Engineer: The target is a eukaryotic ketopantoate reductase N-terminal domain-containing protein: MAQQPFVIVGGGRVGQALADMGAGQDVLVRRGEAVSGPPGPIVVCTRNDDLQAVVDATPAERRQGKQAAREAGHLVWIQNGMLQPWLDERGLGETTQVLVYFAVAKKGDPPTDGKTDVNPEGLTAAYGPHAAAVAARLHSAGLSCKVLDKGEFAKCMLEKLVWICAFMLVGARHGGCTVGEVESQHTGEVSQLIGQLAAAGSAALGITLDSGVPERLLAYARSVAHFPTAVKEFQWRNGYFYGLSQQAQAAGQPDPCPTHTAWLKEAGAI

The starting design is a 72-residue minibinder: SFLDEGGDNVSEEDKEILEKKFEEMTEKFGKSLKKLAKEKNEKAVYLPVAQFNADLDDDLQDLMADIVLKMV

The two are predicted to dock like this:
Amino acid sequence: MAQQPFVIVGGGRVGQALADMGAGQDVLVRRGEAVSGPPGPIVVCTRNDDLQAVVDATPAERRQGKQAAREAGHLVWIQNGMLQPWLDERGLGETTQVLVYFAVAKKGDPPTDGKTDVNPEGLTAAYGPHAAAVAARLHSAGLSCKVLDKGEFAKCMLEKLVWICAFMLVGARHGGCTVGEVESQHTGEVSQLIGQLAAAGSAALGITLDSGVPERLLAYARSVAHFPTAVKEFQWRNGYFYGLSQQAQAAGQPDPCPTHTAWLKEAGAI
Amino acid sequence: SFLDEGGDNVSEEDKEILEKKFEEMTEKFGKSLKKLAKEKNEKAVYLPVAQFNADLDDDLQDLMADIVLKMV
């Protein structure tokens, strides 16, 4: 079967792994270079701080597609965090997003899929015009990827965001323990944050999460138990929920995430 | 010691960033990373180190992990 070539922006661990899964037809674009290459997906594998520069370096017809030619926008986002508002502000809200759970230990290493006892099918999910092309690439390398509609993708994305924000904060407040230590020694605290953040996020997004959220998130924590914890990329992660707290307080309403806010202050993140 | 272990082709600006992050990481997770390397295998430290240093470029993350392995 002929492989769909990708333009890959960013040649780090994930970008190189995607290229290695391909047939040698991909074009690697380094950070800071003009984004060009064959038609088809442009997979953005840079850090979140570099995303605006990638947008600026991407030709307009490739960012949003050509309406007259009925061509969909080519950008594919793989970053963690709450991307949707940032994308919406730029007219990119219907571009492709991939919630990546596979891991690459070192640049050039083969990836390890993100499967757990609770999710043996794998947690990686994709939404958008190029989701099927990305899924096909991942499947060809033995990695899982679900292709979902926007609503179902939003549920998966919120669960990963809740996981990141809850585990990293609880670990940080206990001297920076591992994810496994949070899961085994601070289960009550992390479950409390999971509940607050899931409720606030689902209300803000207008979605309903499927039952079993704590079980899925604790199982994922066990699969990455050796990961250290720290509050990172605040703007994209905990900052989303803190933004909801600020909006409620500005409107004279109770903070939807009072424990999260208190522990962010304790950690010096706010 | 950190700079002595593999910093020769790293810019001076990056060296300062790496030193700060190495110090924080080893202070908080040094024992768990050493235990992981000994009990599982040395390659097992790469993902945890990358996760902690997600705000660094991937090449710097790999360099950090390589240096941690020399220190364990």
């Amino acid at each position: 079967m002929a492989q769909q070539p990708f333009v890959i922006v960013g040649g780090g661990r994930v970008g190189q792994a995607l290229a290695d899964m391909g047939a040698g037809q991909d074009v690697l674009v380094r950070r800071g270079e003009a984004v060009s290459g064959p038609p088809g997906p442009i997979v953005v594998c840079t850090r979140n701080d570099d995303l605006q520069a990638v947008v600026d370096a991407t030709p307009a017809e490739r960012r949003q597609g050509k309406q007259a030619a009925r061509e969909a926008g080519h950008l594919v986002w793989i970053q963690n965090g709450m991307l949707q508002p940032w994308l919406d502000e730029r007219g990119l809200g219907e571009t492709t997003q991939v919630l990546v759970y596979f891991a690459v230990a070192k640049k050039g290493d083969p990836p390890t899929d993100g499967k757990t006892d609770v999710n043996p099918e794998g947690l990686t999910a994709a939404y958008g015009p190029h989701a099927a092309a990305v899924a096909a690439r991942l499947h060809s390398a033995g990695l899982s990827c679900k292709v979902l509609d926007k609503g179902e993708f939003a549920k998966c994305m919120l669960e990963k965001l809740v996981w990141i924000c809850a585990f990293m904060l609880v670990g940080a407040r206990h001297g920076g323990c591992t994810v496994g230590e949070v899961e085994s020694q601070h289960t009550g605290e992390v479950s409390q944050l999971i509940g607050q953040l899931a409720a606030a996020g689902s209300a803000a997004l207008g979605i309903t999460l499927d039952s079993g959220v704590p079980e899925r998130l604790l199982a994922y924590a066990r699969s990455v138990a050796h990961f250290p914890t720290a509050v990172k990329e605040f703007q994209w992660r905990n900052g989303y929920f803190y933004g909801l707290s600020q909006q409620a307080q500005a409107a004279g309403q109770p903070d939807p995430c009072p424990t999260h806010t208190a522990w962010l202050k304790e950690a010096g993140a706010i | 010691s950190f700079l002595d272990e593999g910093g020769d082709n790293v810019s001076e600006e990056d060296k300062e960033i790496l030193e700060k992050k190495f110090e924080e990481m080893t202070e908080k997770f040094g024992k768990s990373l050493k235990k992981l390397a000994k009990e599982k295998n040395e390659k097992a430290v790469y993902l945890p180190v990358a996760q902690f240093n997600a705000d660094l470029d991937d090449d710097l993350q790999d360099l950090m992990a390589d240096i941690v392995l020399k220190m364990v």

How does it sit?

Analyst: Binder helix 4 lies against target A103, A105 and the loop around F227, with helix 3 alongside. The binder's acidic stretch, D57 to D66, forms salt bridges with target R13, R31, R47, K106 and K107. All structures and binding effects here are computed, not measured.

Engineer: What about L56E+D58E? Binder L56, in a loop, grazes target R47, while D58 on helix 5 touches target G12 and salt-bridges R13.

Analyst: The pair scores far below the start and is dropped. No reliable pose emerges, and neither mutation can be blamed alone.

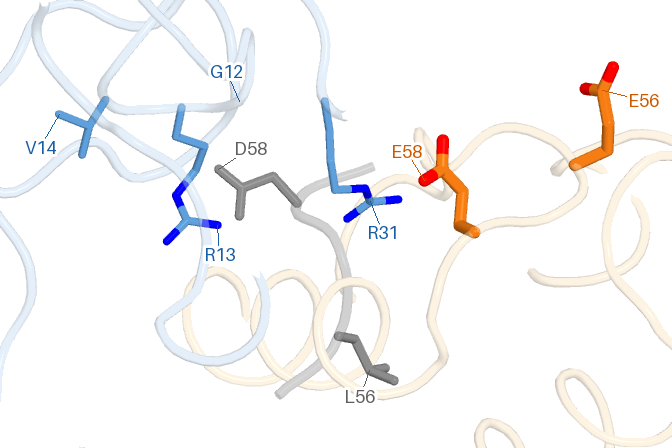
L56E+D58E overlaid on the earlier pose, with old side chains gray, new ones orange, and target G12, R13, V14 and R31 blue. In every panel, a dashed line is a polar contact in that particular model; some don't hold up in repeat predictions, and the text doesn't count them.

Engineer: And P48F, where the helix 4 proline rests against target H226?

Analyst: A large predicted gain makes it the running best. F48 meets target P228, as does binder Q51, while binder K43 and A44 reach target A105 and H226, respectively. Aromatic rings stack well on proline, which may explain it, and removing the binder's proline may also steady the helix.

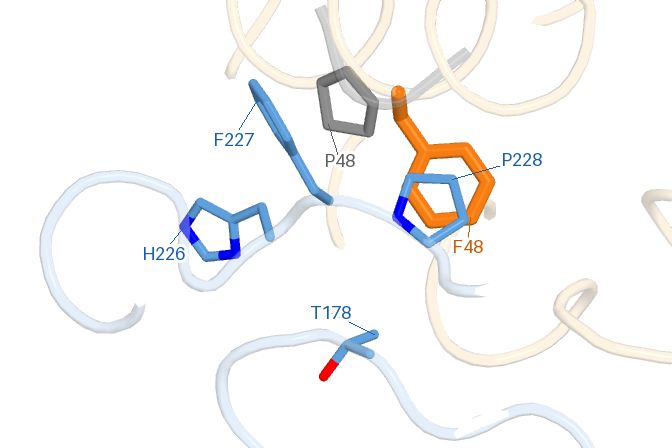
P48F beside target T178, H226, F227 and P228.

Engineer: Next door, binder L47 touches target A103, A105 and F227. What does L47F do?

Analyst: It underperforms in silico, so leucine stays. The ring adds target V104 and H226, so the contacts alone don't explain the loss.

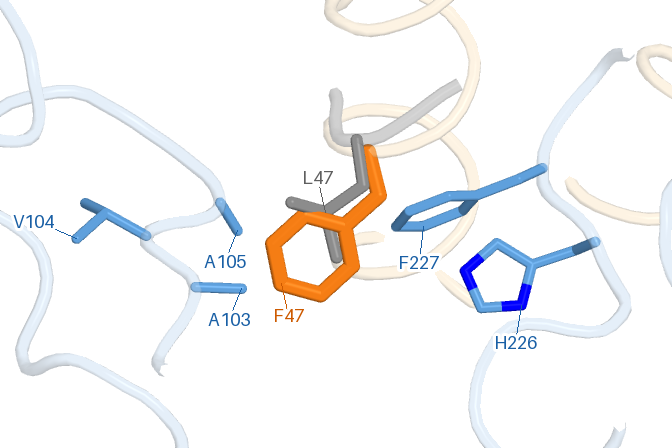
L47F with target A103, V104, A105, H226 and F227.

Engineer: How does G30P fare, at a helix 3 position with no steady target contact?

Analyst: It scores level with the running best and isn't kept. Proline makes no lasting contact either.

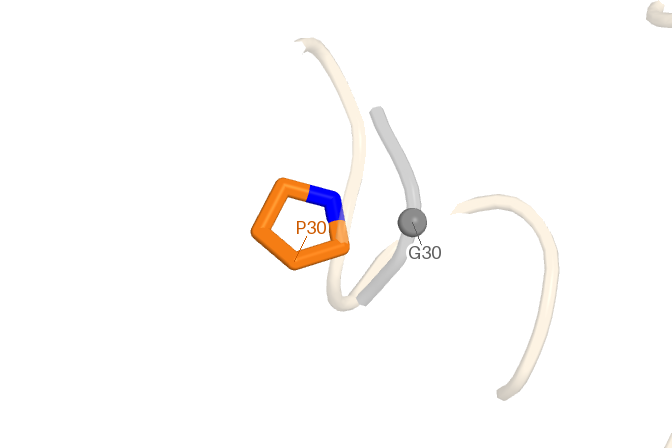
G30P, with no target residue close enough to draw.

Engineer: This step is N41D+A54M. These loop residues only brush target H226 and R47, respectively.

Analyst: The pair outperforms the running best in silico, and both carry forward. D41 has no steady contact, while M54 lies against target K232, E233 and R237. Flexible methionine may suit the carbon stems of those charged side chains, though this step doesn't separate the two mutations.

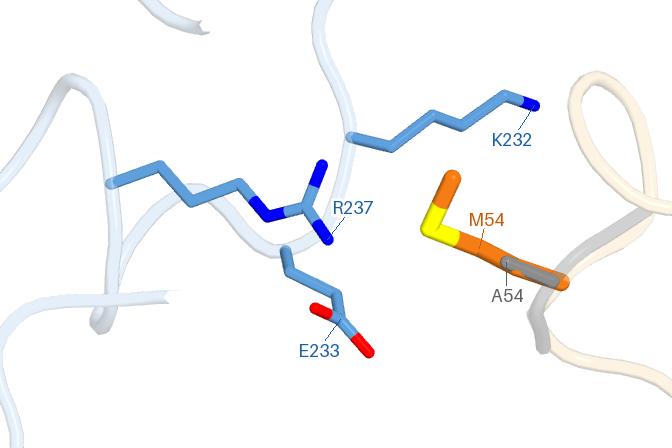
A54M near target K232, E233 and R237.

Engineer: What about D4E in helix 1, where the aspartate has no regular target partner?

Analyst: The prediction hardly moves, and D4 stays. Glutamate keeps the charge and likewise finds no partner.

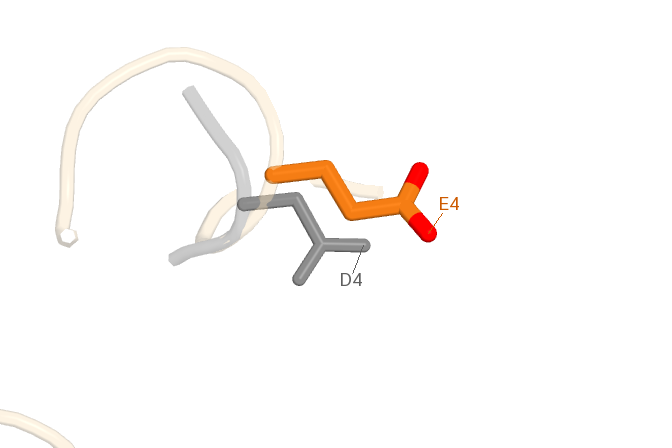
D4E, with no target residue within drawing range.

Engineer: M54E replaces the methionine lying against target K232, E233 and R237. What follows?

Analyst: A predicted loss, so methionine remains. E54 salt-bridges target R237 but gives up the packing, which appears to be worth more than the charge pair.

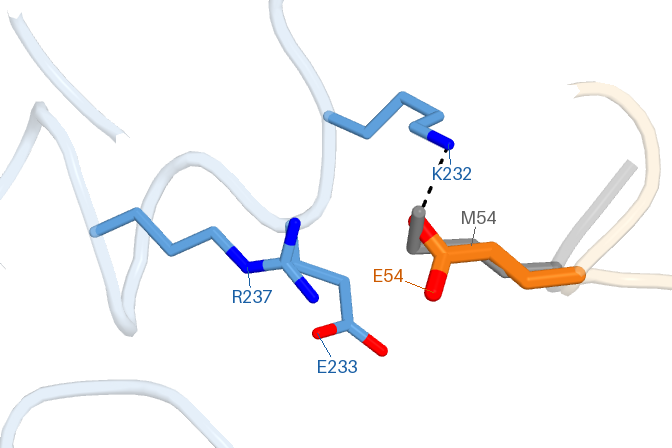
M54E beside target K232, E233 and R237.

Engineer: And L56A+D57N? In this binder loop, L56 skims target R47, and D57 salt-bridges target R31 and R47.

Analyst: It scores far below the running best and is discarded. Both new residues merely graze target R47, and binder L47 loses target A103. Neutral asparagine cannot form the salt bridges, a likely cause, although L56A may contribute.

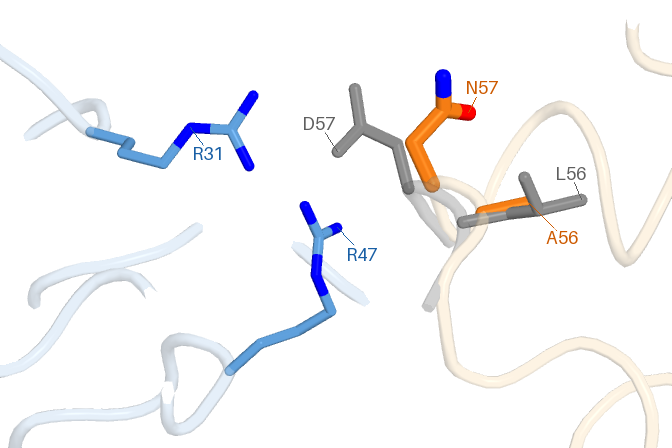
L56A+D57N with target R31 and R47.

Engineer: D57Y+D59E changes that same arginine-binding aspartate, plus the helix 5 residue paired with target K107.

Analyst: That is expected to hurt badly, and neither is kept. The variant has no dependable pose. Losing D57's charge is again a plausible reason, but again it isn't isolated.

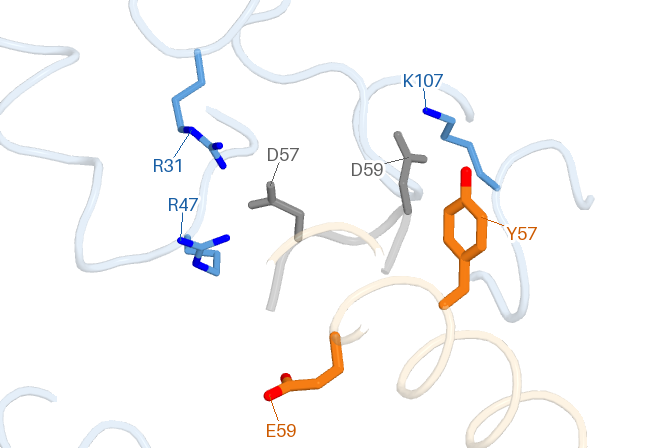
D57Y+D59E overlaid on the earlier pose, with target R31, R47 and K107.

Engineer: Binder Q51 on helix 4 sits against target F227 and P228. How does Q51L do?

Analyst: The predicted loss is large, so glutamine stays. Leucine touches the same residues, but binder D57 loses its salt bridge to target R47. Perhaps glutamine helps position the acidic loop.

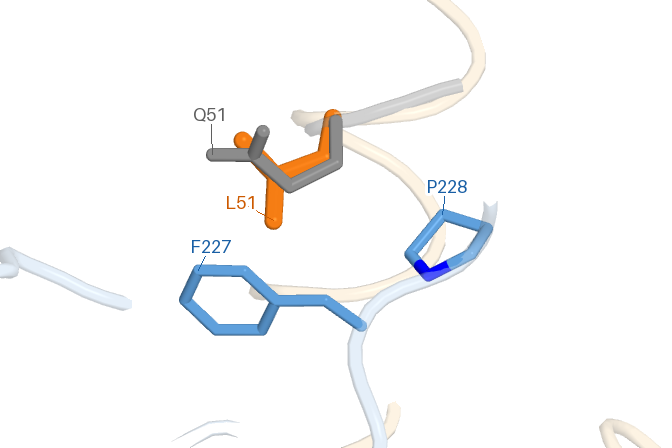
Q51L next to target F227 and P228.

Engineer: What about M54K, at the position contacting target K232, E233 and R237?

Analyst: It underperforms heavily in silico and is set aside. There is no trustworthy pose to inspect, but repulsion from target K232 and R237 is plausible. Methionine scores above both charged replacements.

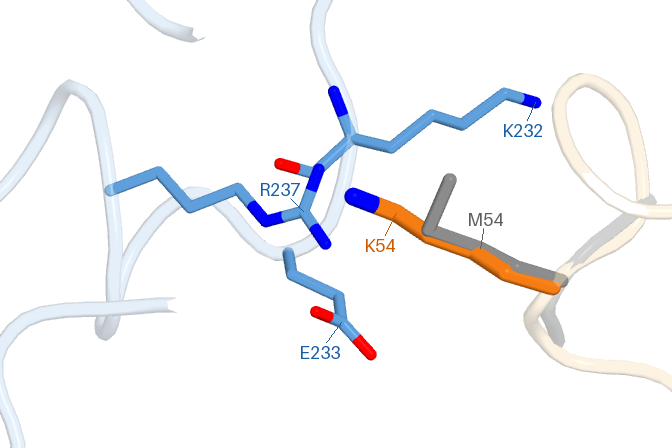
M54K overlaid on the earlier pose, with target K232, E233 and R237.

Engineer: F29Q changes a helix 3 ring that covers target G176, C177, P228 and T229. What happens?

Analyst: It is expected to help and becomes the running best. Q29 still touches target G176 and hydrogen-bonds to the backbone of target T229. Binder T26 and K28 gain hydrogen bonds to the target backbone at G175 and H174, although binder L47 and F52 lose some packing. The backbone of these target loops seems to favor polar partners.

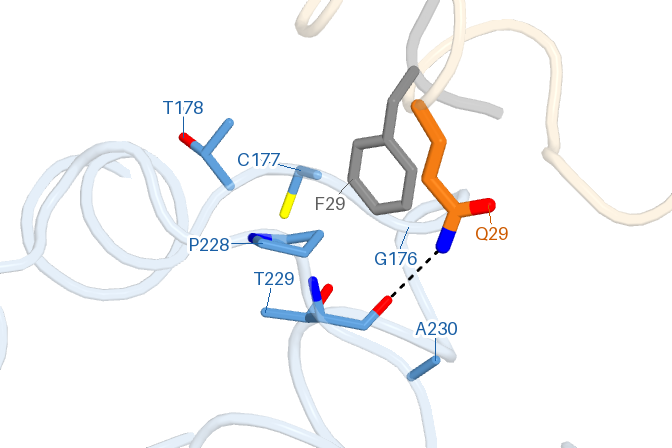
F29Q among target G176, C177, T178, P228, T229 and A230.

Engineer: And F48L, replacing the ring against target P228?

Analyst: It scores far below the running best, so F48 stays. Leucine still reaches target P228. This suggests that the ring's size or flat face matters, beyond simply replacing the original proline.

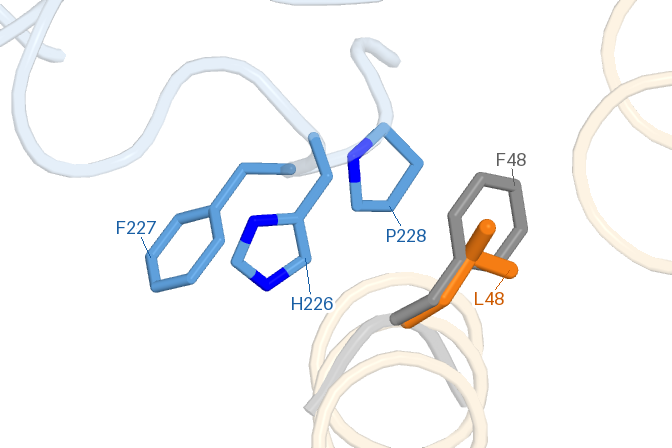
F48L with target H226, F227 and P228.

Engineer: Binder loop residue T26 touches target G175 and hydrogen-bonds to its backbone. What does T26H bring?

Analyst: A predicted loss, and threonine is retained. Histidine makes no steady contact, and binder K28 loses its hold on target H174, G175 and C177. New contacts from binder Q29 and F52 apparently don't compensate. The smaller threonine may fit this loop better.

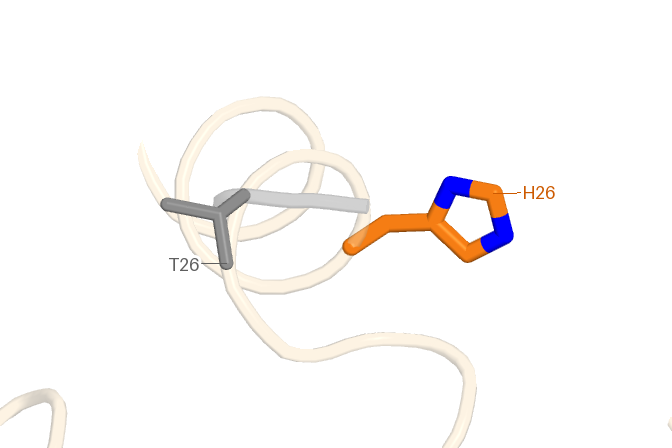
T26H, with the old binder overlaid on the new pose and no target residue close enough to draw.

Engineer: Binder Y46 on helix 4 lies against target A105 and K106, hydrogen-bonding to the lysine. How about Y46D?

Analyst: It comes out about even in silico, and tyrosine stays. Aspartate keeps both contacts and salt-bridges target K106, but sits near target D109, so attraction and repulsion may cancel.

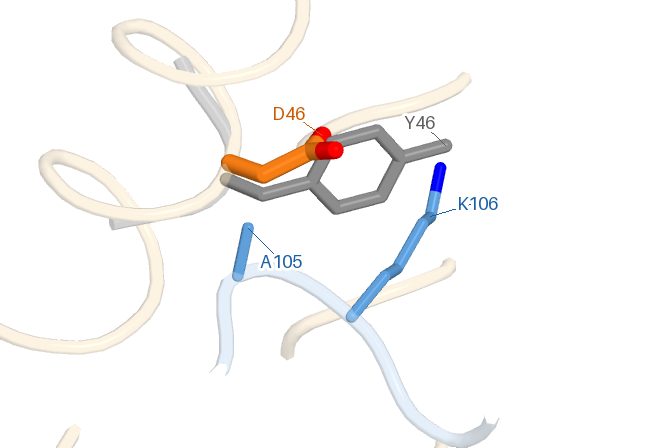
Y46D beside target A105 and K106.

Engineer: What of K28L+F52D? K28 on helix 3 holds target H174, G175 and C177, while F52 on helix 4 has a backbone hydrogen bond with target K232.

Analyst: Together they give a large predicted loss and are dropped. L28 keeps only target G175. D52 salt-bridges target K232, but binder M54 loses its packing there, as binder T26 does on target G175. Either mutation could be responsible.

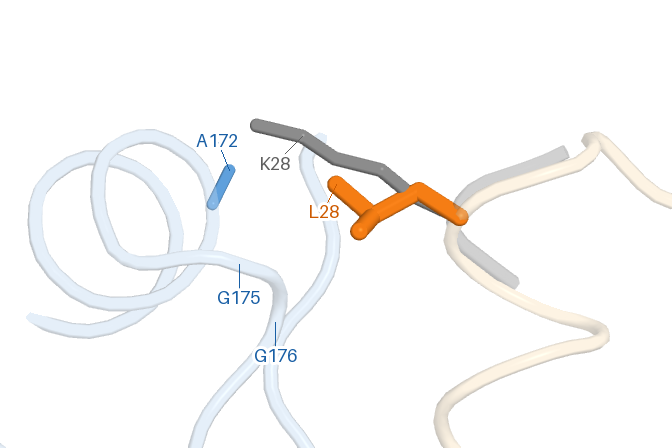
K28L, with the old binder overlaid on the new pose, near target A172, G175 and G176.

Engineer: And Y46N, at the tyrosine contacting target A105 and K106?

Analyst: No clear change is predicted, so it isn't adopted. Asparagine touches both without the hydrogen bond, suggesting that neither that bond nor the ring is essential.

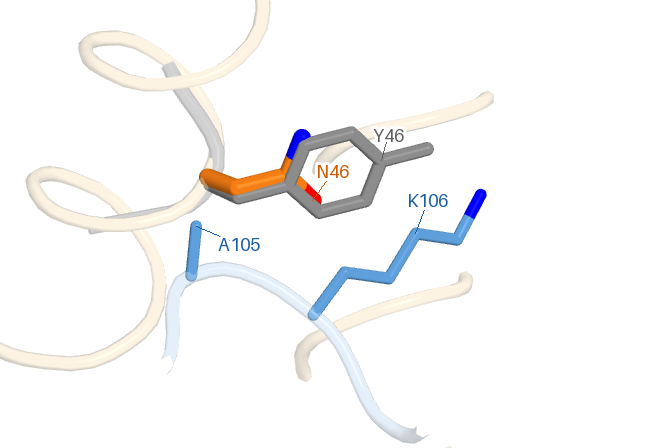
Y46N with target A105 and K106.

Engineer: Which design comes out best overall?

Analyst: The one carrying F29Q+N41D+P48F+A54M, which scores far above the start and has a confidently predicted interface: SFLDEGGDNVSEEDKEILEKKFEEMTEKQGKSLKKLAKEKDEKAVYLFVAQFNMDLDDDLQDLMADIVLKMV

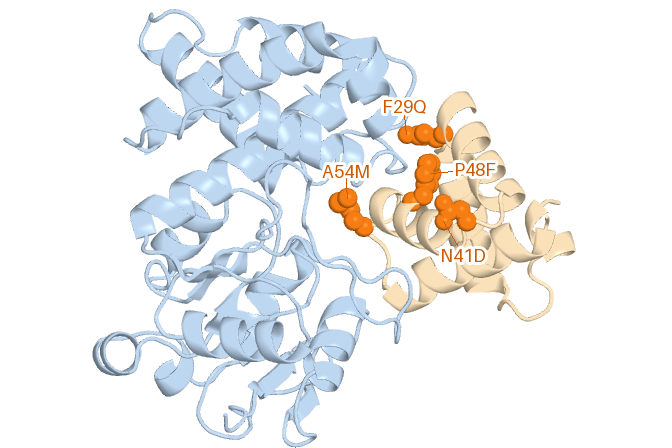
The final complex, with the target pale blue, the binder pale orange and side chains that differ from the start as orange spheres.

Engineer: So what does this target want from a binder?

Analyst: The predictions favor an aromatic ring at binder position 48 against target P228, with leucine at 47 and glutamine at 51 nearby. They prefer methionine at 54 along target K232, E233 and R237. Polar binder residues T26, K28 and Q29 supply hydrogen bonds to the target's loop backbone, while binder position 46 tolerates several side chains.

They also favor preserving the binder's acidic stretch, particularly D57 facing target R31 and R47, though that evidence comes from paired mutations. The binder changes to avoid are a charge at 54, leucine at 48 or 51, and bulkier rings at 26 or 47. An extra contact or salt bridge does not by itself bring a predicted gain, especially when it displaces existing packing.